The target was Peptidase M15.

Target sequence: MMNLSPHFTLEELTRSEIADRFNIDNAPKEQGILDNLKLLAEELENVRDLLNNPIRINSAYRCLSVNDKLGSKPTSAHTKGLAADLTCSGYGTPRDVVAAIARSNLEYDQVILEFDRWVHYAIAPKGEKPRKQKLIIDKNGTRPFA

Starting binder sequence: MNEEDEDDGRFHGSKKVKEFMEELGEEVVYPIMSLLPFETAMYVLFWVAGEVEIDLSEYPNLSPEDIEKIKKYREAYKKKQ

The predicted pose of the binder on its target:
């Protein structure tokens, strides 16, 4: 077990149901990805402080093989260790969580309410300006959160 | 908002989700995506499409009603094959 930050471990940010089910090794191999996961964990600590409650990580890092199983583009922030899908039930619903993040001054690249079930939280690569996008994704497509 | 503006390799950018929409129908894919986190939902869709074998009772957050609905989706798909 490797702690990336006070409340987030490498194991937690690399756990993947697709990897487990298809027997894929989801361990990050590149130092750049490990560096990104440390930055992500630090930003997730800021989210945790904002919400004042523990955060559950549903998934975060996805190696290219996991990403390919999901049919997602190889440019996904998950493949770079820059995104996590999360909930915070002690604070409220996923919609409540997105609203709190959207009203904050956190330096997110994206915060997305997906299917009213989880929050996609992404940071920009080091040295790049975050887009601060706020979105909803569900059966009606993608639209601005507001 | 158009799908191209926000595609970072998530749901809307997934070729596999688009394939499931075509093969199984939106009326199957969207309810499952609404019940489960993305990776779990995709694995269940693999099961509905007959690509893997799973035991749905392994998912304690699925109600018996949800499980029966998902089983009916698989049965309907198999009849079309």
């Amino acid at each position: 077990m490797m702690n990336l930050s006070p409340h987030f471990t490498l194991e937690e940010l690399t756990r993947s149901e697709i990897a487990d089910r298809f027997n894929i090794d989801n361990a990050p191999k590149e130092q750049g990805i490990l560096d990104n996961l440390k930055l992500l964990a630090e930003e997730l600590e800021n989210v945790r402080d904002l919400l004042n409650n523990p955060i559950r990580i549903n998934s975060a890092y996805r190696c290219l093989s996991v990403n390919d199983k999901l049919g997602s583009k190889p440019t996904s922030a998950h493949t770079k260790g820059l995104a996590a899908d999360l909930t915070c039930s002690g604070y409220g619903t996923p919609r409540d969580v997105v609203a709190a993040i959207a009203r904050s001054n956190l330096e997110y690249d994206q915060v997305i309410l997906e299917f009213d079930r989880w929050v996609h939280y992404a940071i920009a690569p080091k040295g790049e300006k975050p887009r601060k996008q706020k979105l909803i994704i569900d059966k009606n497509g993608t639209r601005p959160f507001a | 908002m158009n799908e191209e503006d926000e595609d970072d390799g998530r749901f809307h950018g997934s070729k596999k989700v688009k394939e499931f929409m075509e093969e199984l129908g939106e009326e199957v894919v969207y309810p499952i995506m609404s019940l489960l986190p993305f990776e779990t939902a995709m694995y269940v869709l693999f099961w509905v499409a007959g690509e893997v074998e799973i035991d749905l009772s392994e998912y304690p957050n699925l109600s018996p009603e949800d499980i029966e609905k998902i089983k009916k989706y698989r049965e309907a798909y198999k009849k079309k094959q």

Nothing here was measured; every structure and every effect on binding is a computed prediction.

## Candidate 1: K16N

The binder with K16N was predicted to bind far less avidly than the starting design, which remained the baseline. Lys16, in the binder's first helix, had only brushed target Lys69, Leu70 and Gly71, yet the variant could not be placed reliably. Such light contacts did not explain the loss, though asparagine's low helix propensity may have contributed.

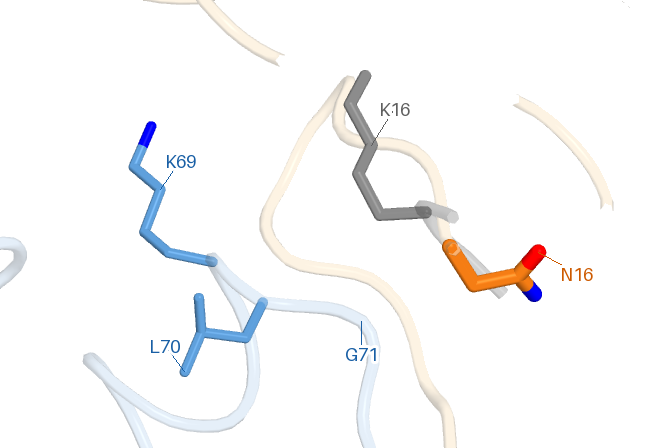
K16N laid onto the baseline pose, with the old side chain gray, the new one orange, and target Lys69, Leu70 and Gly71 blue. These views use one predicted model apiece and draw its polar contacts as dashes; the description keeps to bonds found in a majority of the models.

## Candidate 2: R10F+Y59K

For R10F+Y59K, the predicted verdict was a severely impaired binder. Binder loop residue Arg10 had formed a salt bridge with target Glu114, which the uncharged phenylalanine merely grazed. Binder Lys59 paired with target Glu17, but replaced a tyrosine that had hydrogen-bonded to both Glu17 and Arg21. Either change could have been responsible.

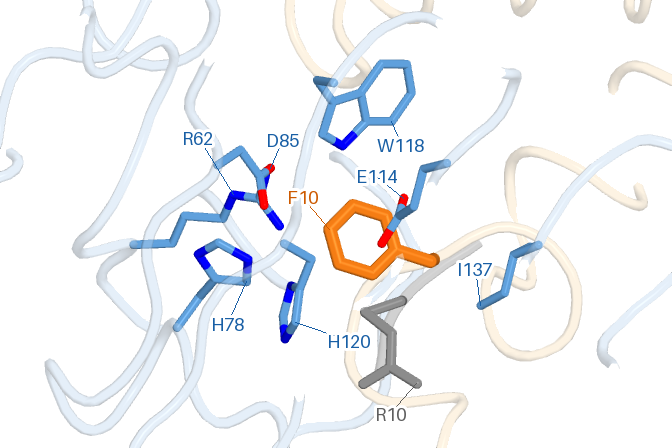
R10F among target residues including Glu114, Trp118 and His120.

## Candidate 3: F38Y+E39R+Y59H

With F38Y+E39R+Y59H, modelled binding dropped sharply. No dependable pose emerged, leaving only the old contacts as clues. In the binder's third helix, Phe38 had rested against target Leu70 and Trp118, while Glu39 had paired with target Arg62 and hydrogen-bonded to Ser16 and the backbone of Glu17 and Ile18. Reversing that charge was a plausible cause, although the two other changes also disturbed interface residues.

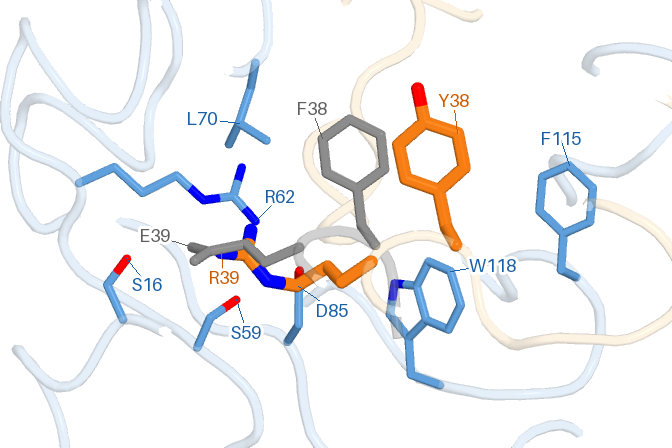
E39R and F38Y laid onto the baseline pose, near target Ser16, Arg62, Leu70 and Trp118.

## Candidate 4: D5N+M33A+E39L

The computed affinity of D5N+M33A+E39L was far lower than the baseline's. Its placement was again uncertain. Binder Asp5 had lacked a steady partner, but Met33 had leaned on target Phe115, and leucine could not reproduce the polar bonds of binder Glu39. Both replacements of Glu39 thus accompanied large losses, though neither was tested alone.

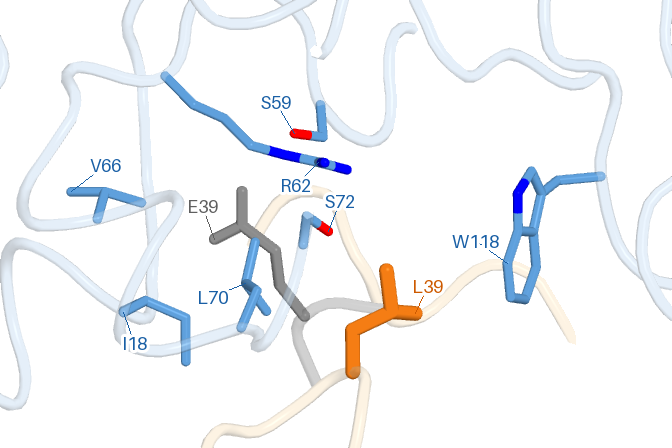
E39L with target residues including Ile18, Ser59, Arg62 and Leu70.

## Candidate 5: K16W

The binder with K16W was expected to bind more avidly than the baseline. Where lysine had made glancing contact, tryptophan lay against target Leu70 and Gly71 and hydrogen-bonded to the backbone of Asp68 and Lys69. Binder Lys15 also settled against target Gly71, while binder Phe46 left target Phe22. The broad indole ring, with its hydrogen-bond donor, probably suited this stretch of accessible backbone. K16W was carried forward.

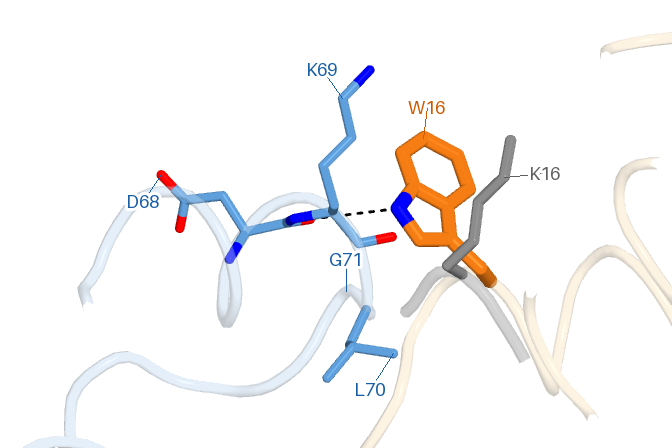
K16W beside target Asp68, Lys69, Leu70 and Gly71.

## Candidate 6: D8L+R10S+M42D

The computed verdict on D8L+R10S+M42D was a greatly impaired binder. No trustworthy pose was found. Binder Asp8 had only skimmed target Ser76, but serine could not keep Arg10's salt bridge to target Glu114, and M42D put a charge where methionine had met the hydrophobic target Leu70. Both were plausible costs.

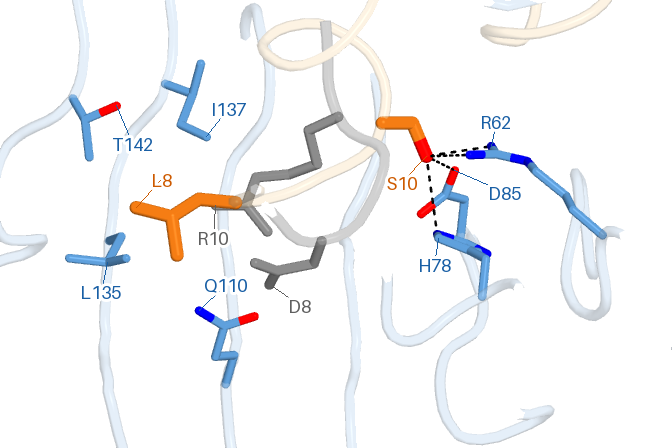
R10S and D8L with target residues including Arg62, His78, Leu135 and Ile137.

## Candidate 7: Y43V

When Y43V was tried, predicted binding dropped. Tyr43, in the binder's third helix, had covered target Ile18, Arg21 and Phe22. The smaller valine reached target Glu17, Ile18 and Arg21 but not Phe22, and binder Trp16 lost its bond to target Asp68. Binder Phe46 picked up contacts with target Ile18 and Phe22, apparently without making up for the missing ring.

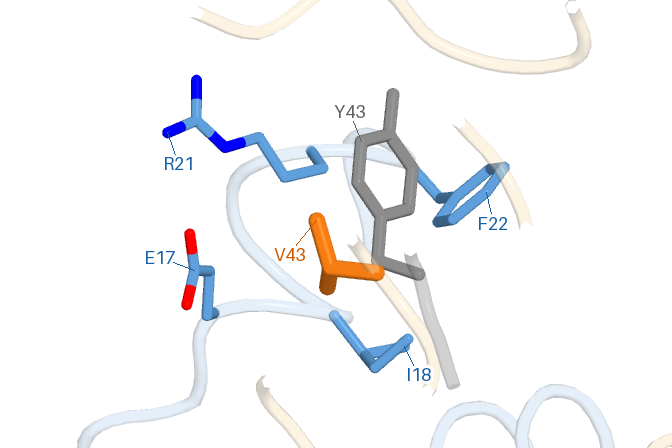
Y43V facing target Glu17, Ile18, Arg21 and Phe22.

## Candidate 8: G9M+R10M+L35Q

The affinity of G9M+R10M+L35Q appeared much lower than the baseline's in the prediction. Both methionines found hydrophobic company around target Ile137, but the salt bridge to target Glu114 disappeared. In the binder's second helix, position 35 lost its backbone hydrogen bond to target Arg117, and Met33 left target Phe115. New contacts from the binder's loop, including His12 with target Arg62, seemingly could not compensate.

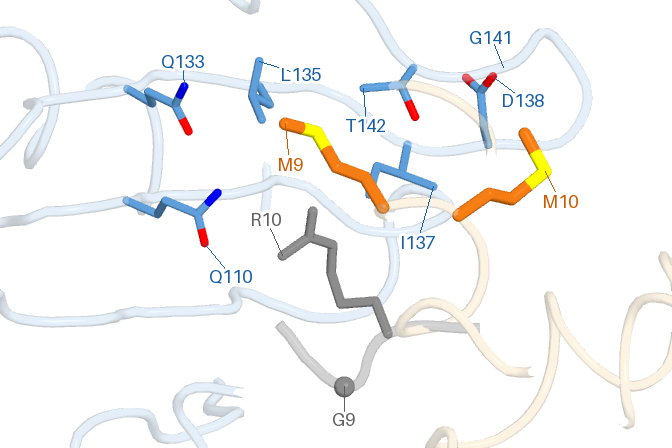
R10M and G9M near target Leu135, Ile137 and Gly141, with the old binder laid onto the new pose.

## Candidate 9: D5N+L35F+I54Y

The binder with D5N+L35F+I54Y was predicted to bind much less avidly than the baseline. Binder Asn5 stayed peripheral, and position 35 again lost its backbone bond to target Arg117. Binder Tyr54 and Tyr59 pressed against target Arg21, which gave up its salt bridge with binder Glu58. Trading polar bonds for packing may have hurt, but no single change could be blamed.

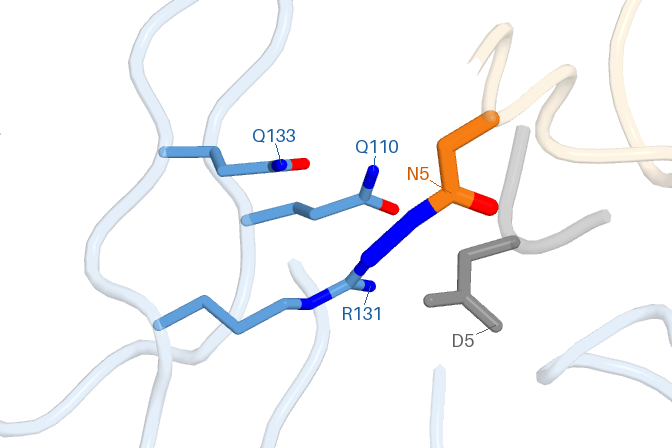
D5N near target Gln110, Arg131 and Gln133.

## Candidate 10: D7E+W16K

For D7E+W16K, the modelled verdict was a strongly impaired binder. Binder position 7 had no lasting contact before or after, while Lys16 kept none of tryptophan's interactions. The pose shifted, and binder Ser14 and Lys15 lost their hydrogen bonds to the backbone of target Leu70 and Gly71. Read alongside candidate 5, this suggested that Trp16 had helped hold that edge in place.

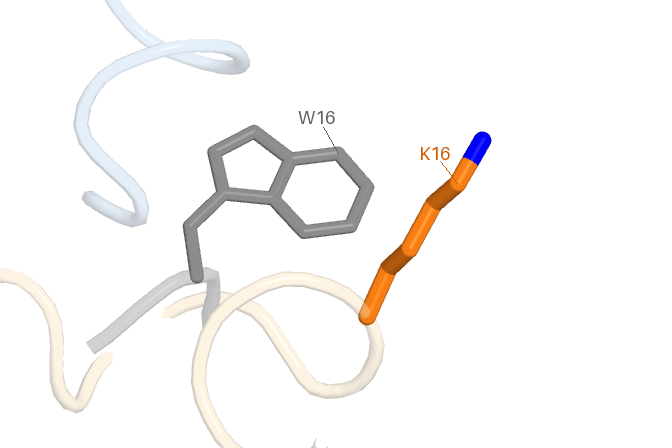
W16K with the old binder laid onto the new pose and no target residue close enough to draw.

## Candidate 11: R10D+Y43T

With R10D+Y43T, computed binding fell steeply. Binder Asp10 formed a salt bridge with target Arg62, but sat near the like charges of target Asp85 and Glu114. Binder Thr43 touched target Glu17 and Arg21 while missing Ile18 and Phe22. Shrinking Tyr43 had already been unfavorable alone, so this result could not establish what aspartate contributed.

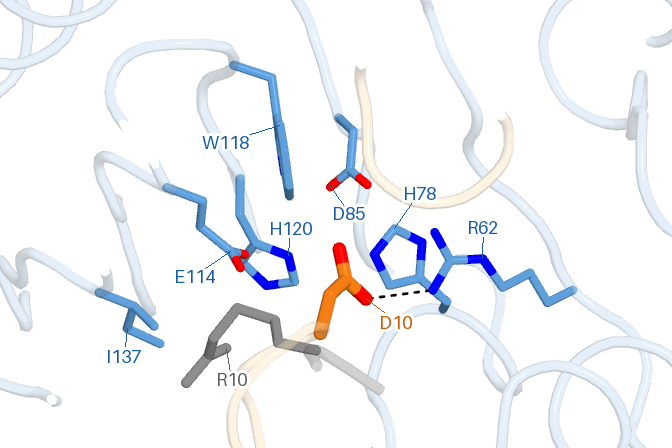
R10D among target residues including Arg62, Asp85 and Glu114.

## Candidate 12: F11M+I54D

Compared with the baseline, F11M+I54D had far lower predicted affinity. Binder Phe11 had rested on target Phe115, whereas the flexible methionine found no stable partner. In another binder loop, Asp54 paired with target Arg21, but binder Glu58 and Tyr59 lost their bonds to that arginine. The new salt bridge seemed to displace existing interactions instead of adding to them.

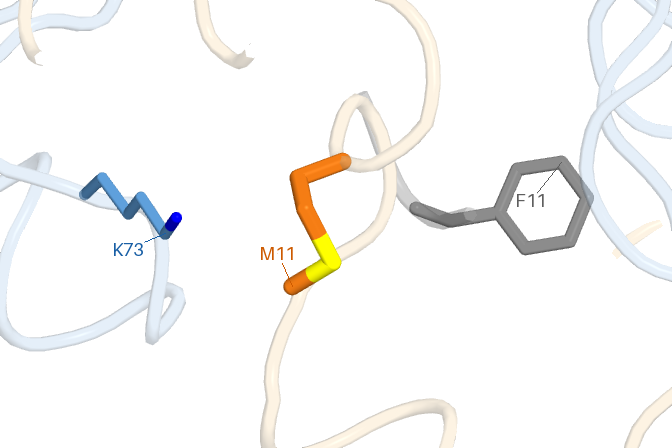
F11M near target Lys73, with the old binder laid onto the new pose.

## Candidate 13: E6D+Y30E+F38Y

The binder with E6D+Y30E+F38Y was expected to bind far less avidly than the baseline. Its pose was unresolved. Binder Glu6 had made no steady contact, but Tyr30, in the second helix, had lain against target Phe115 and Lys139. Glutamate removed that aromatic surface, while F38Y added a hydroxyl to a ring that had met target Leu70 and Trp118. Either could have spoiled nonpolar packing.

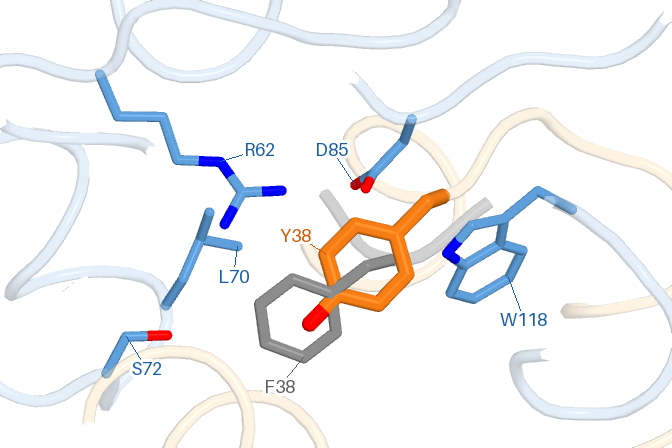
F38Y with target residues including Leu70, Asp85 and Trp118.

## Candidate 14: D8Y+N61D

The predicted verdict on D8Y+N61D was an improved binder. Both loop residues made only faint contact, binder Tyr8 with target Thr142 and binder Asp61 with target Arg56; previously, Asp8 had brushed target Ser76 and Asn61 had lacked a partner. The backbone of binder Gly9 also gained a hydrogen bond to Thr142. These small differences did not fully explain the gain. Both changes joined K16W in the baseline.

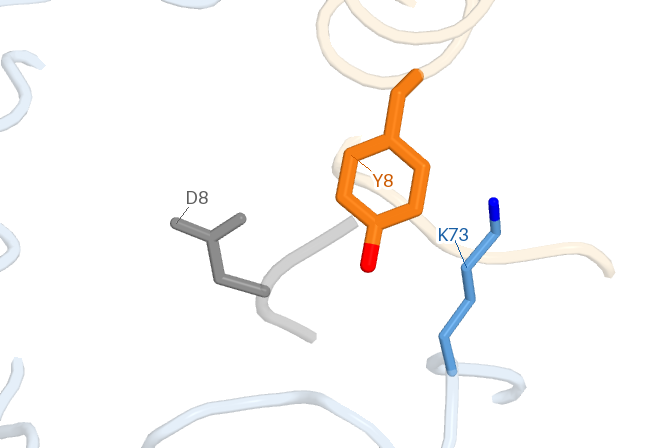
D8Y near target Lys73, with the old binder laid onto the new pose.

## Candidate 15: R10D+W16K+P37E

When R10D+W16K+P37E was tried, modelled binding rose. In this baseline, binder Arg10 had been only loosely engaged. The pose now shifted, and Asp10 paired with target Arg62 and hydrogen-bonded to His78, Trp118 and His120, which perhaps offset the nearby negative charges of target Asp85 and Glu114. Binder Glu37 kept proline's contact with target Asn58, adding a hydrogen bond to it and a salt bridge to Arg117. Binder Asp7 settled onto target Ser76 and Ala77.

Binder Lys16, meanwhile, gave up tryptophan's contacts, so the gain plausibly came from the two new carboxylates, though neither was isolated. R10D and W16K had each appeared in a losing candidate, a reminder that a combination does not pass judgment on its parts. All three changes were carried forward.

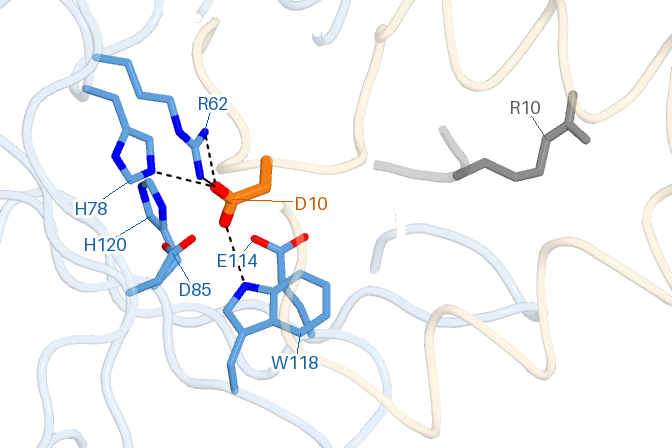
R10D near target Arg62, His78, Trp118 and His120, with the old binder laid onto the new pose.

## Candidate 16: E6Y+E37K

The computed affinity of E6Y+E37K was much lower than the new baseline's. Binder Glu6 had by now paired with target Lys73, whereas tyrosine only grazed target Gln133. Binder Lys37 still touched target Asn58 but lost both the hydrogen bond and the salt bridge to Arg117, and binder Asp7 left target Ser76 and Ala77. Removing two acidic partners of basic target residues was the likely cost.

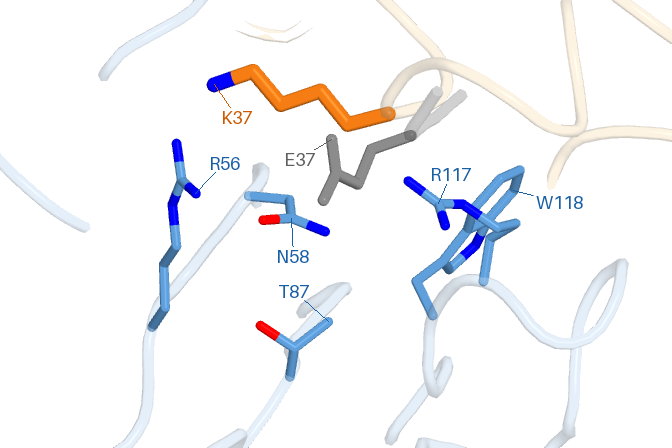
E37K with target residues including Arg56, Asn58 and Arg117.

## Candidate 17: D10R+L24I+D61N

The binder with D10R+L24I+D61N was predicted to bind far less avidly than the baseline. Binder Arg10 paired with target Glu114 but surrendered aspartate's network, and binder Asp7 again lost contacts. Neutral Asn61 could not keep the salt bridge that binder Asp61 had formed with target Arg117. Binder position 24 stayed off the interface, making the lost carboxylates the likelier causes.

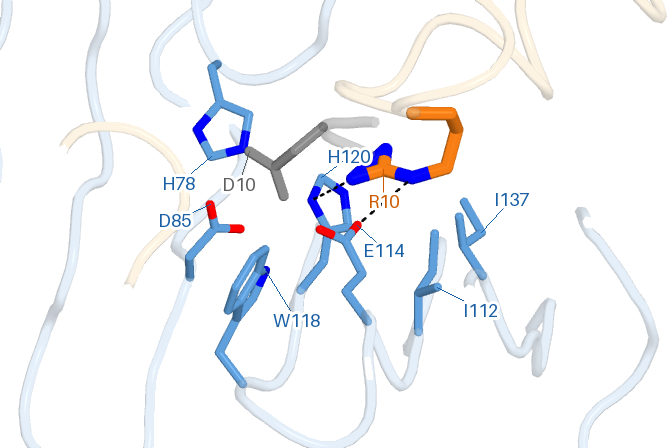
D10R among target residues including His78, Glu114, Trp118 and His120.

## Candidate 18: F46Y

For F46Y, the computed verdict was a roughly equivalent binder. This ring in the binder's third helix stayed against target Phe22, and tyrosine added a hydrogen bond to the backbone of target Lys69. Elsewhere, binder Glu37 lost its salt bridge with target Arg117. The two may have cancelled, or the new bond may have offered little over bonding to water. The baseline kept Phe46.

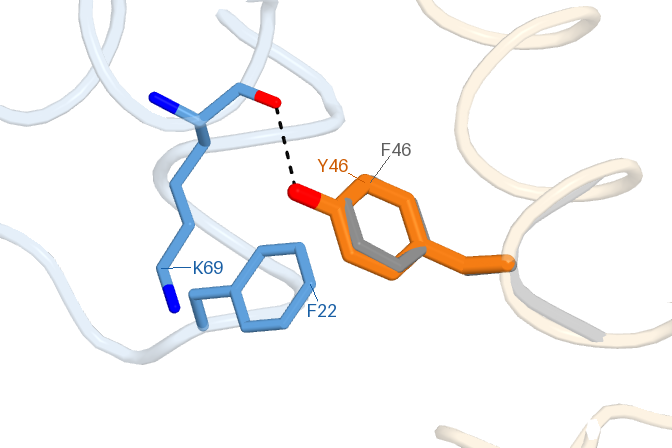
F46Y with target Phe22 and Lys69.

## Candidate 19: D10L+M33Y

With D10L+M33Y, predicted binding fell sharply. Binder Tyr33 preserved methionine's contact with target Phe115, but Leu10 made no lasting contact, and neighboring Phe11 lost its backbone bond to target Glu114 and its packing against Ile137. The probable cause was a nonpolar side chain at a site rich in polar partners, although a cost from M33Y could not be excluded.

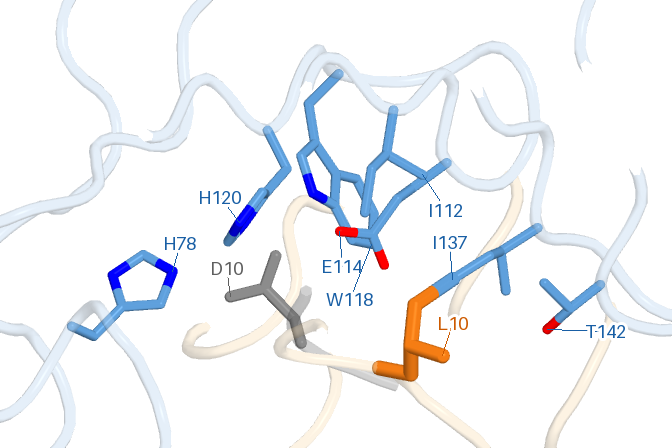
D10L among target residues including His78, Glu114, Trp118 and His120.

## The best design and what the predictions favored

Candidate 15 was the best overall and was predicted to bind far better than the start. It carried D8Y+R10D+P37E+N61D, with position 16 back at lysine.

Final binder sequence: MNEEDEDYGDFHGSKKVKEFMEELGEEVVYPIMSLLEFETAMYVLFWVAGEVEIDLSEYPDLSPEDIEKIKKYREAYKKKQ

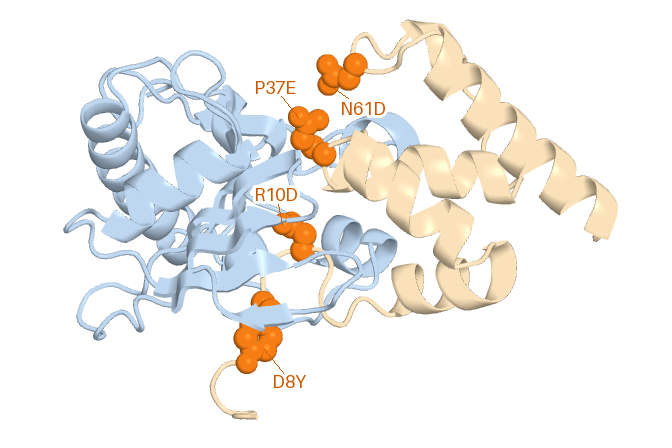
The whole final complex, with the target pale blue, the binder pale orange and the side chains that differ from the start as orange spheres.

The predictions favored acidic binder side chains placed against the target's basic and hydrogen-bonding groups. Binder Asp10 and Glu39 both engaged target Arg62 within wider polar networks, binder Glu37 and Asp61 paired with target Arg117, and binder Glu6 met target Lys73. Binder Glu58 and Tyr59 held target Arg21. Most of this evidence came from combined changes, so it supported the pattern more firmly than any one residue.

Around those polar anchors, the predictions favored large aromatic or hydrophobic side chains: binder Phe11, Tyr30 and Met33 on target Phe115, binder Phe38 and Met42 on target Leu70, and binder Tyr43 across target Ile18, Arg21 and Phe22. Binder position 46 accepted either phenylalanine or tyrosine. At binder position 16, tryptophan outperformed lysine as a single change, although the best design did without it.

The clearest things to avoid were asparagine at binder position 16 and a small side chain at 43. The predictions also disfavored candidates that removed the acidic anchors, replaced binder Leu35, put charge into hydrophobic contacts, or gave target Arg21 a new partner at the expense of those it already had.